# Mutating a nanobody against gp17

The target was tail completion protein gp17 from an unclassified Massilia.

Target sequence: MSVHVSVQAAVGALASGRVFPLVADEDTVVPYVVFQVVGGDPMSFISGDRPGKQERRVQFSVWAKTTLEAHAIAAQIETALCATAELQTEVLTIAVDAFDEVTKYRGARQDFYLFC

Starting nanobody, numbered sequentially along the chain: DVQLVESGGGLVQPGGSLRLSCAYSGSVDGIYTVDWYRQAPGKERELVAGIILLDEDEADSTNYADSVKGRFTISRDSAKNTVYLQMNSLKPEDTAVYYCNAVVFVGDDYDNYWGQGTQVTVSS

Co-folded model of the target and the binder:
């Protein structure tokens, strides 16, 4: 629920404000960032109450005209997430190269655990 | 290793201006981003402005938090190994310790470096 709000608060200024959950519109200009929850640890409490926040695995995909720019933005995302103490960010992967076969954009993809 | 030194903080009246400097030194090859963050007492550290230092044939890429757009400008002087944050139309809400952060790429990974911070106080 609040993952979108928490992510936007931490990184929404990056990529000229083009930070989107799940998908960006087909005609979105680069650079832009897409993020999505791709997993997390299920939690159960003895009382049956659900926690307000959960540890979530969130994948960030950065798209740009060049691989250098994509990785620079990925580094900004990691720095901003780690600087937001409430997220309790764990860097799960290094940023890895990605390529969009349709748009031909260069990308950087990186996963984090966020408590949100 | 990279060292970052912030300067230019101080006390200023609302509506005033300050220019912060982030001087970087050491193994400065491979610095690709320099960002300014700030932290007010009791608040999260927040991104204020960032600059991506692209190759000499391209303009640098900049970004700003919504709260500072139109008032703050980030820029660099590569001859002096310095990134500036020009802060105009300052408000009491801008009171914080300002930190610069630099990212250096090393092979397939990167390192973050932080400065010690400089205090900005906006008060009548």
């Amino acid at each position: 629920m609040s993952v979108h709000v928490s992510v936007q608060a931490a990184v929404g200024a990056l990529a000229s404000g083009r930070v989107f959950p799940l998908v960006a519109d087909e005609d979105t200009v680069v650079p832009y960032v897409v993020f999505q929850v791709v997993g997390g640890d299920p939690m159960s409490f003895i009382s049956g109450d659900r926690p307000g926040k959960q540890e979530r695995r969130v994948q960030f995909s950065v798209w740009a005209k060049t691989t250098l720019e994509a990785h620079a933005i990925a580094a900004q995302i990691e720095t901003a997430l780690c600087a937001t103490a409430e997220l309790q960010t764990e860097v799960l992967t290094i940023a890895v190269d990605a390529f969009d076969e349709v748009t031909k954009y260069r990308g950087a993809r990186q996963d984090f655990y966020l408590f949100c | 290793d990279v060292q970052l030194v912030e300067s230019g903080g101080g006390l200023v009246q609302p509506g005033g201006s300050l220019r912060l400097s982030c001087a970087y030194s050491g193994s400065v090859d491979g610095i690709y981003t320099v960002d300014w963050y700030r932290q007010a007492p009791g608040k999260e550290r927040e991104l204020v402005a960032g600059i991506i230092l692209l190759d000499e044939d391209e303009a640098d890429s900049t970004n700003y938090a919504d709260s500072v757009k139109g008032r703050f400008t980030i820029s660099r002087d590569s001859a002096k190994n310095t990134v500036y944050l020009q802060m105009n139309s300052l408000k009491p809400e801008d009171t914080a310790v300002y930190y610069c952060n630099a990212v250096v790429f090393v092979g397939d990974d990167y390192d973050n470096y932080w400065g010690q911070g400089t205090q900005v106080t906006v008060s009548s």

All structures and changes in binding described here were predicted, not measured.

## CDR3 and CDR1 along the target helix

The variant with aspartate 108 to glycine and tyrosine 110 to lysine fell far short of its parent, the starting nanobody, in predicted binding. Binder Tyr110 had rested against target Ala75 and hydrogen-bonded to Glu78, while binder Asp108 only grazed target Ile94. No reliable pose emerged. Losing the aromatic ring may have hurt, as may the added flexibility of glycine.

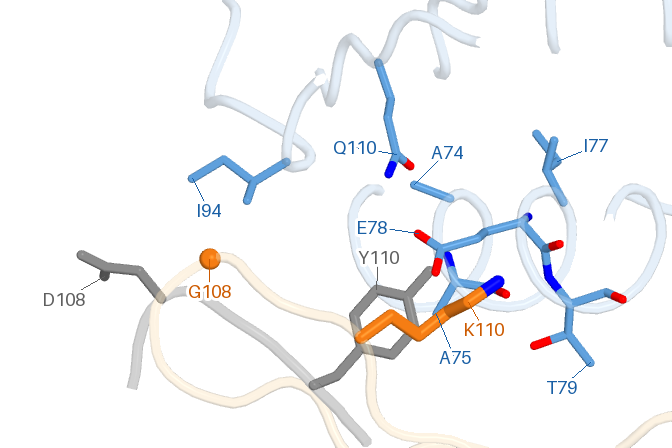
Tyrosine 110 to lysine and aspartate 108 to glycine overlaid on the parent's pose, with old side chains gray, new ones orange, and target residues including Ala75, Glu78 and Ile94 blue. Each close-up shows one of several predicted models, with close polar atoms joined by dashes; only those that persist from model to model count as bonds in the text.

Mutating tyrosine 32 to leucine and asparagine 112 to proline improved predicted affinity. Leu32 kept the contact with target Leu68 and added Ala72, a nonpolar patch that plausibly suits leucine. Pro112 gave up a hydrogen bond to target Thr79 but may have stiffened CDR3, where Asp108 now settled against target Ile94. This variant became the parent.

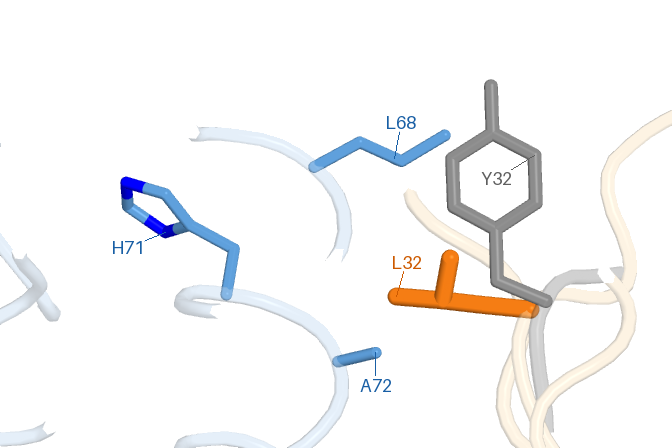
Tyrosine 32 to leucine beside target Leu68, His71 and Ala72.

Against that parent, the variant with isoleucine 52 to leucine and tyrosine 110 to leucine was expected to bind far more weakly. It could not be placed with confidence. Ile52 had touched target Ala72 and Ile73, and Tyr110 had made hydrogen bonds to target Glu78 and the Thr79 backbone, which a leucine side chain cannot form.

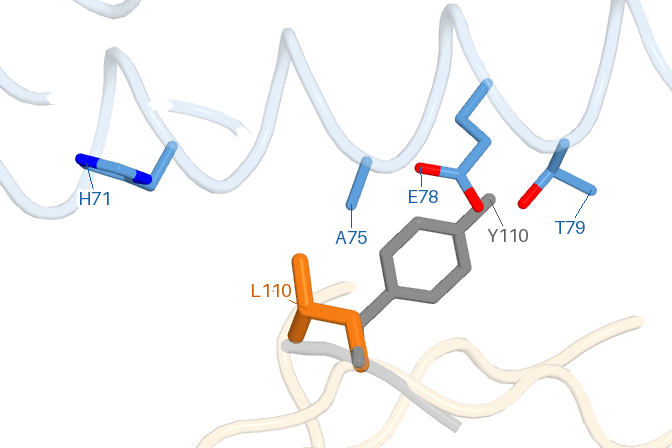
Tyrosine 110 to leucine overlaid on the parent's pose near target Ala75, Glu78 and Thr79.

With threonine 33 to isoleucine and asparagine 101 to serine, computed affinity fell sharply. Ile33 still met target Ala72 and Gln76, and position 101 still only brushed target Thr79. Elsewhere, binder Tyr37 lost target Ala83 and binder Asp108 lost target Ile94, so the bulkier isoleucine may have nudged the surfaces apart.

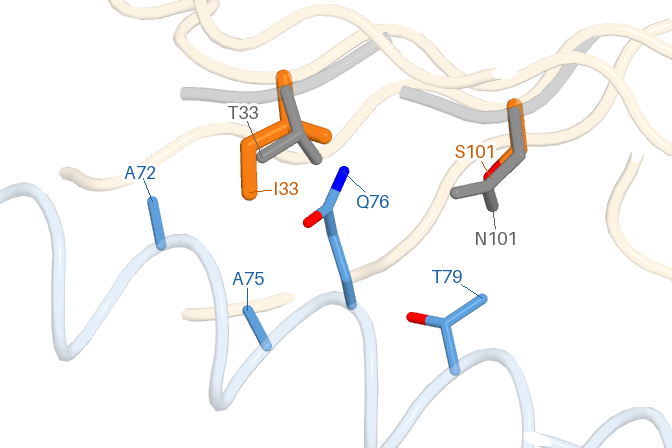
Threonine 33 to isoleucine and asparagine 101 to serine near target Ala72, Gln76 and Thr79.

The variant with threonine 33 to alanine and valine 103 to isoleucine outperformed the parent in modelled binding. Ala33 kept target Gln76 but released Ala72, while the longer Ile103 firmed up a marginal contact with target Ala75. Binder Leu54 gained target Leu68 and Glu69, and the binder's Thr62 backbone bonded to target Ser16, although binder Tyr37 and Ile52 lost some packing. Redistributing bulk perhaps seated the helix better. Both mutations were carried forward.

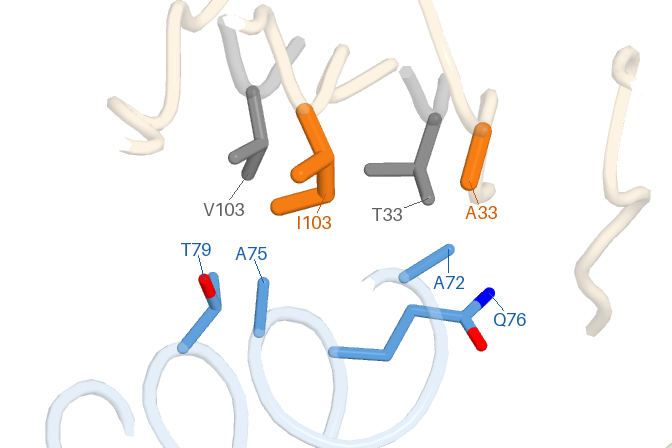
Valine 103 to isoleucine and threonine 33 to alanine beside target Ala72, Ala75 and Gln76.

## The loops around target Leu68 and Ile73

Changing leucine 54 to tyrosine and tyrosine 110 to asparagine greatly weakened predicted affinity. In the parent, Leu54 lay against target Leu68 and Glu69, and Tyr110 against target His71 and Ala75. The variant had no dependable pose, leaving both crowding at 54 and lost packing at 110 as possible causes.

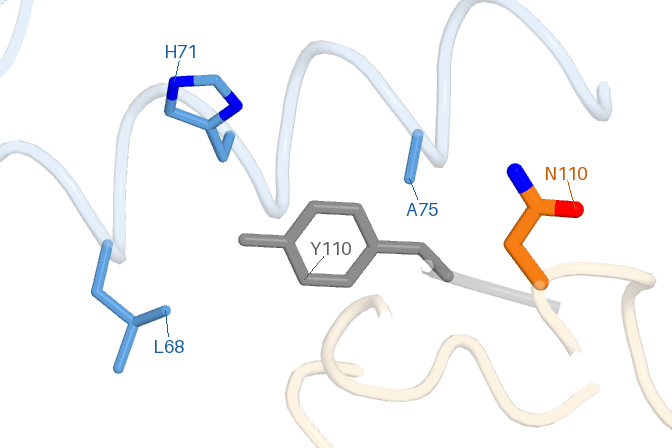
Tyrosine 110 to asparagine overlaid on the parent's pose near target Leu68, His71 and Ala75.

Compared with the parent, the variant with isoleucine 52 to valine and asparagine 101 to serine was predicted to bind more weakly. The shorter valine only skimmed target Ile73, where isoleucine had packed, and Ser101 stayed at the fringe of target Thr79. Reduced hydrophobic contact is a reasonable explanation, though Ser101 had now appeared in two setbacks.

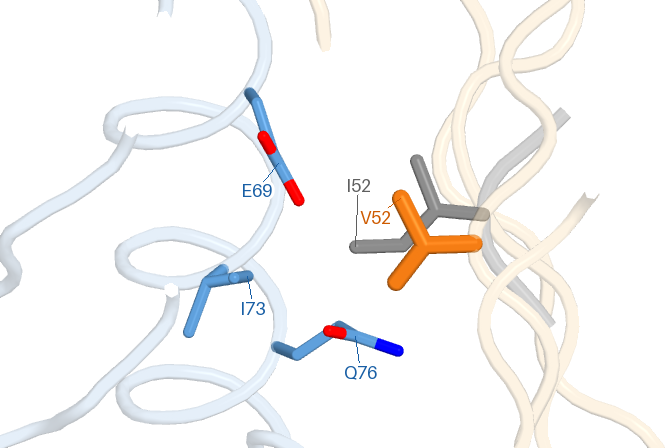
Isoleucine 52 to valine near target Glu69, Ile73 and Gln76.

With leucine 32 to asparagine and aspartate 35 to threonine, expected affinity fell. Polar Asn32 scarcely reached target Leu68 and Ala72, and Thr35 lost aspartate's hydrogen bond to target Gln76. Binder Leu54 also lost its contacts, and new packing by binder Tyr37 and Ile52 apparently did not compensate.

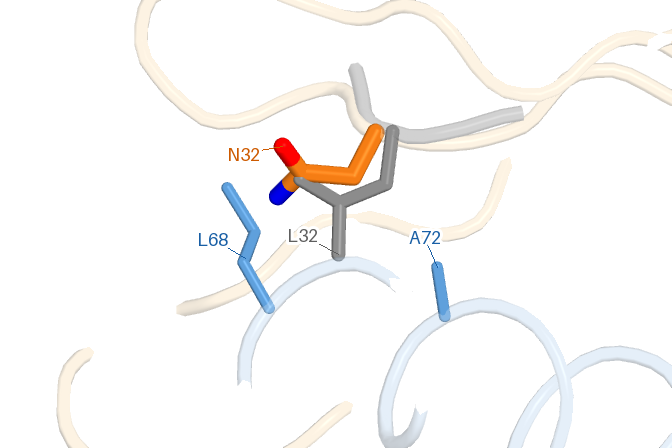
Leucine 32 to asparagine beside target Leu68 and Ala72.

The variant with phenylalanine 105 to leucine and aspartate 111 to glutamate beat the parent in predicted binding. Neither old residue had held a steady contact, and of the new ones only Leu105 grazed the target, at Leu68. Binder Ile103 gained target Gln76, binder Tyr110 traded target Ala75 for Leu68, and binder Glu56 came near the like-charged target Glu69. These mixed shifts do not clearly explain the gain. The variant became the parent.

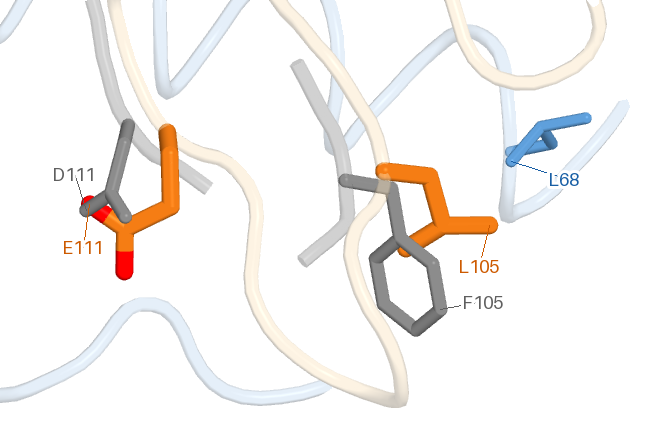
Phenylalanine 105 to leucine and aspartate 111 to glutamate with target Leu68.

## The helix face from target His71 to Thr79

Mutating tyrosine 110 to phenylalanine and proline 112 to serine sharply reduced computed affinity. Tyr110 had leaned on target Leu68 and His71, with Pro112 just reaching target Thr79. Although the ring survived, no trustworthy pose did, suggesting that the hydroxyl, proline's rigidity or both mattered.

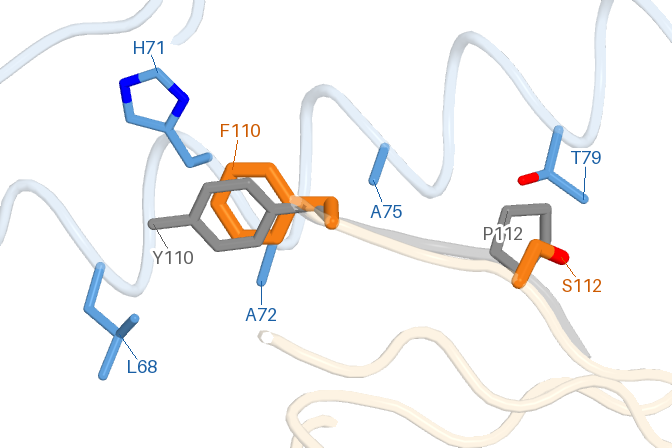
Tyrosine 110 to phenylalanine and proline 112 to serine overlaid on the parent's pose near target Leu68, His71 and Thr79.

Relative to the parent, the variant with aspartate 35 to histidine and glutamate 56 to tyrosine was modelled as binding much more weakly. His35 still hydrogen-bonded to target Gln76, and Tyr56 replaced the like-charge pairing with a hydrogen bond to target Thr66. Binder Tyr37 lost its bond to the target's Ala80 backbone, but the contacts hardly account for so large a drop.

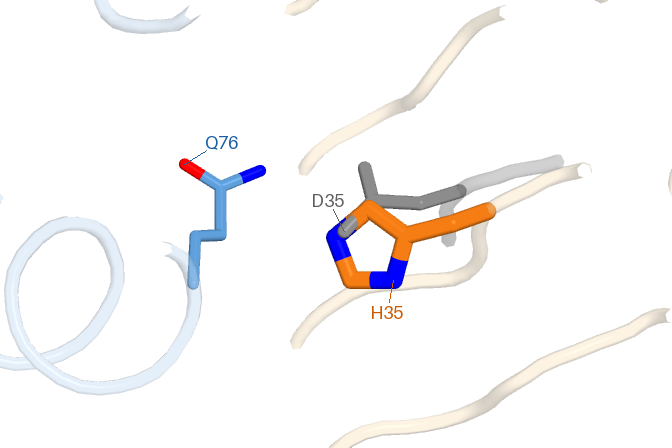
Aspartate 35 to histidine beside target Gln76.

With leucine 32 to isoleucine and aspartate 35 to tryptophan, predicted affinity declined. The nanobody adopted a different pose: Ile32 left target Leu68 and Ala72 for Gln8 and Ala9, and Trp35 bonded to the target's Ala9 backbone instead of Gln76. Tryptophan may have been too large for the original site.

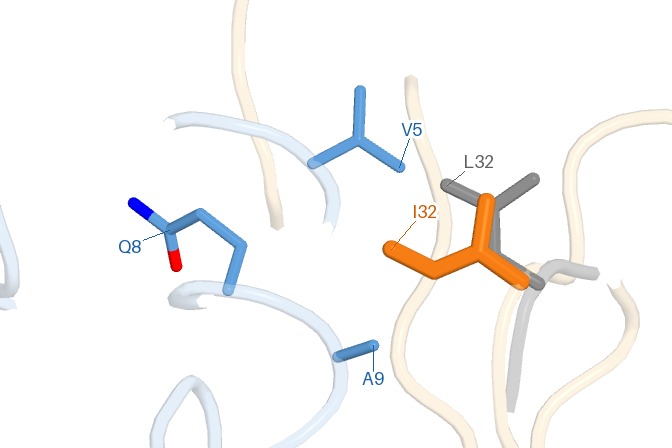
Leucine 32 to isoleucine near target Val5, Gln8 and Ala9, with the parent overlaid on the new pose.

The variant with alanine 33 to serine and tyrosine 110 to arginine trailed the parent by a wide margin in computed binding. Ser33 retained target Gln76, while Arg110 lay along target His71 and Ala75, leaving Leu68. Binder Leu32 also lost target Leu68 and Ala72, so uncovering that hydrophobic patch probably contributed.

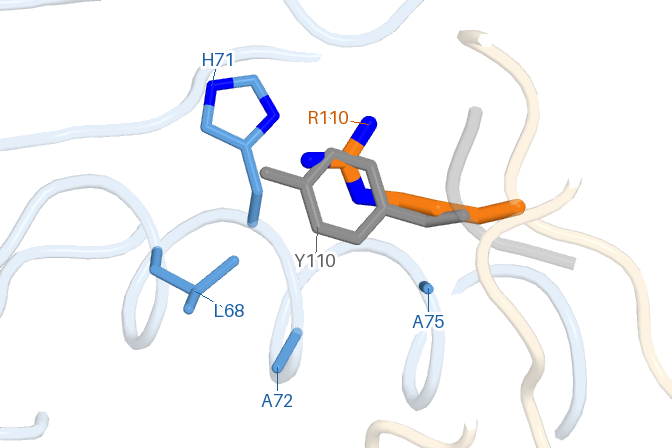
Tyrosine 110 to arginine near target Leu68, His71 and Ala75.

Changing asparagine 101 to alanine and proline 112 to isoleucine weakened expected affinity. Both old residues had lightly touched target Thr79; Ile112 now packed against it, while Ala101 made no lasting contact. Binder Tyr110 slid from target Leu68 to Ala75. Proline's effect on loop shape may have been worth more than the added packing.

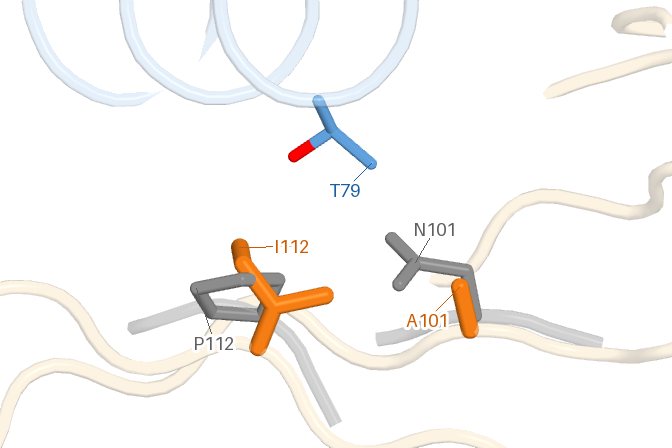
Proline 112 to isoleucine and asparagine 101 to alanine beside target Thr79.

Set against the parent, the variant with isoleucine 52 to phenylalanine and tyrosine 110 to asparagine was predicted to bind far less tightly. Its placement was uncertain. Phenylalanine may have crowded target Ala72, Ile73 and Gln76, which Ile52 had only brushed, and asparagine probably could not cover target Leu68 and His71 as tyrosine had.

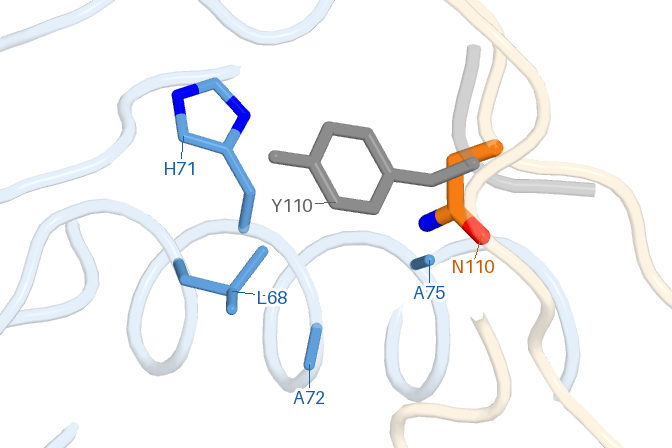
Tyrosine 110 to asparagine overlaid on the parent's pose near target Leu68, His71, Ala72 and Ala75.

## The residues facing target Gln76

With aspartate 35 to tyrosine and isoleucine 103 to phenylalanine, modelled affinity dropped steeply. Asp35 had hydrogen-bonded to target Gln76, and Ile103 had sat against target Ala75 and Gln76. No convincing pose was found, perhaps because two added rings could not fit around that glutamine.

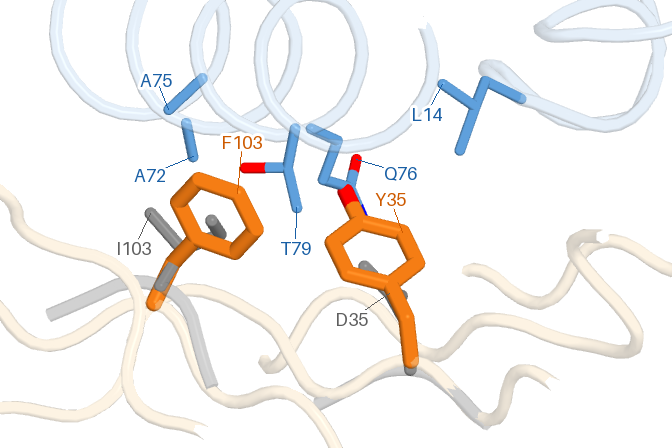
Isoleucine 103 to phenylalanine and aspartate 35 to tyrosine overlaid on the parent's pose near target Ala75 and Gln76.

The variant with aspartate 35 to tyrosine and isoleucine 52 to serine greatly underperformed the parent in predicted binding. It too lacked a reliable pose. Tyrosine again replaced a compact acceptor suited to the amide of target Gln76, making it a natural suspect, although serine also removed nonpolar bulk near target Ile73.

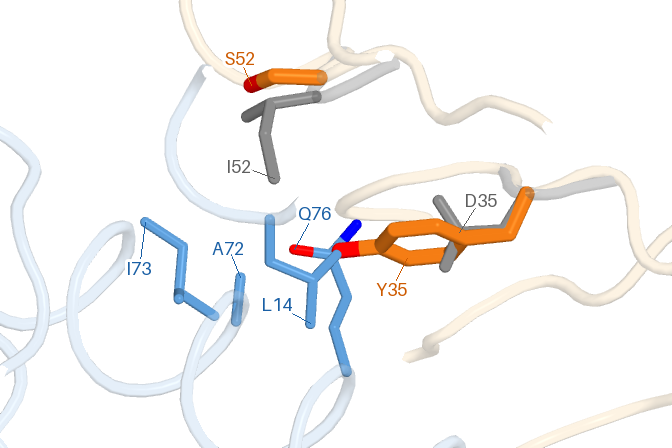
Aspartate 35 to tyrosine and isoleucine 52 to serine overlaid on the parent's pose near target Leu14, Ile73 and Gln76.

## The whole interface

The best design carried Leu32, Ala33, Ile103, Leu105, Glu111 and Pro112. It was predicted to bind far better than the starting nanobody, with a confidently modelled interface.

Final sequence: DVQLVESGGGLVQPGGSLRLSCAYSGSVDGILAVDWYRQAPGKERELVAGIILLDEDEADSTNYADSVKGRFTISRDSAKNTVYLQMNSLKPEDTAVYYCNAIVLVGDDYEPYWGQGTQVTVSS

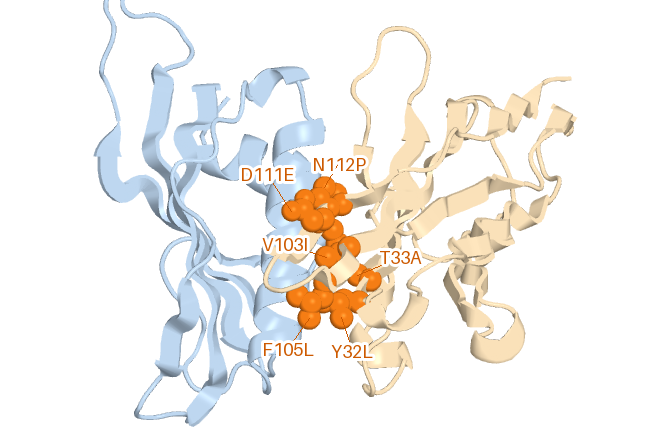
The final complex, with the target pale blue, the binder pale orange and side chains that differ from the start as orange spheres.

Because mutations came in pairs, preferences at single positions remain inferences. The predictions favored a close, largely nonpolar fit along the target helix: leucine at binder position 32 against target Leu68 and Ala72, a small alanine at 33 against target Gln76, and isoleucine at 103 against target Ala75 and Gln76. They also favored aspartate at 35 to hydrogen-bond with target Gln76, tyrosine at 110 over target Leu68 and His71, aliphatic residues at 52 and 54, and proline at 112.

The binder's framework supplied further contacts through residues that were never mutated. Tyr37, Glu44 and Trp114 met the target between Thr79 and Glu86, while the binder's Leu47, Asp60, Thr62 and Asn63 met target Ala13 to Ser16.

The predictions argued against replacing binder Tyr110 or Asp35, putting a polar residue at 32, or adding rings around target Gln76. Every variant that did so was expected to bind more weakly than its parent.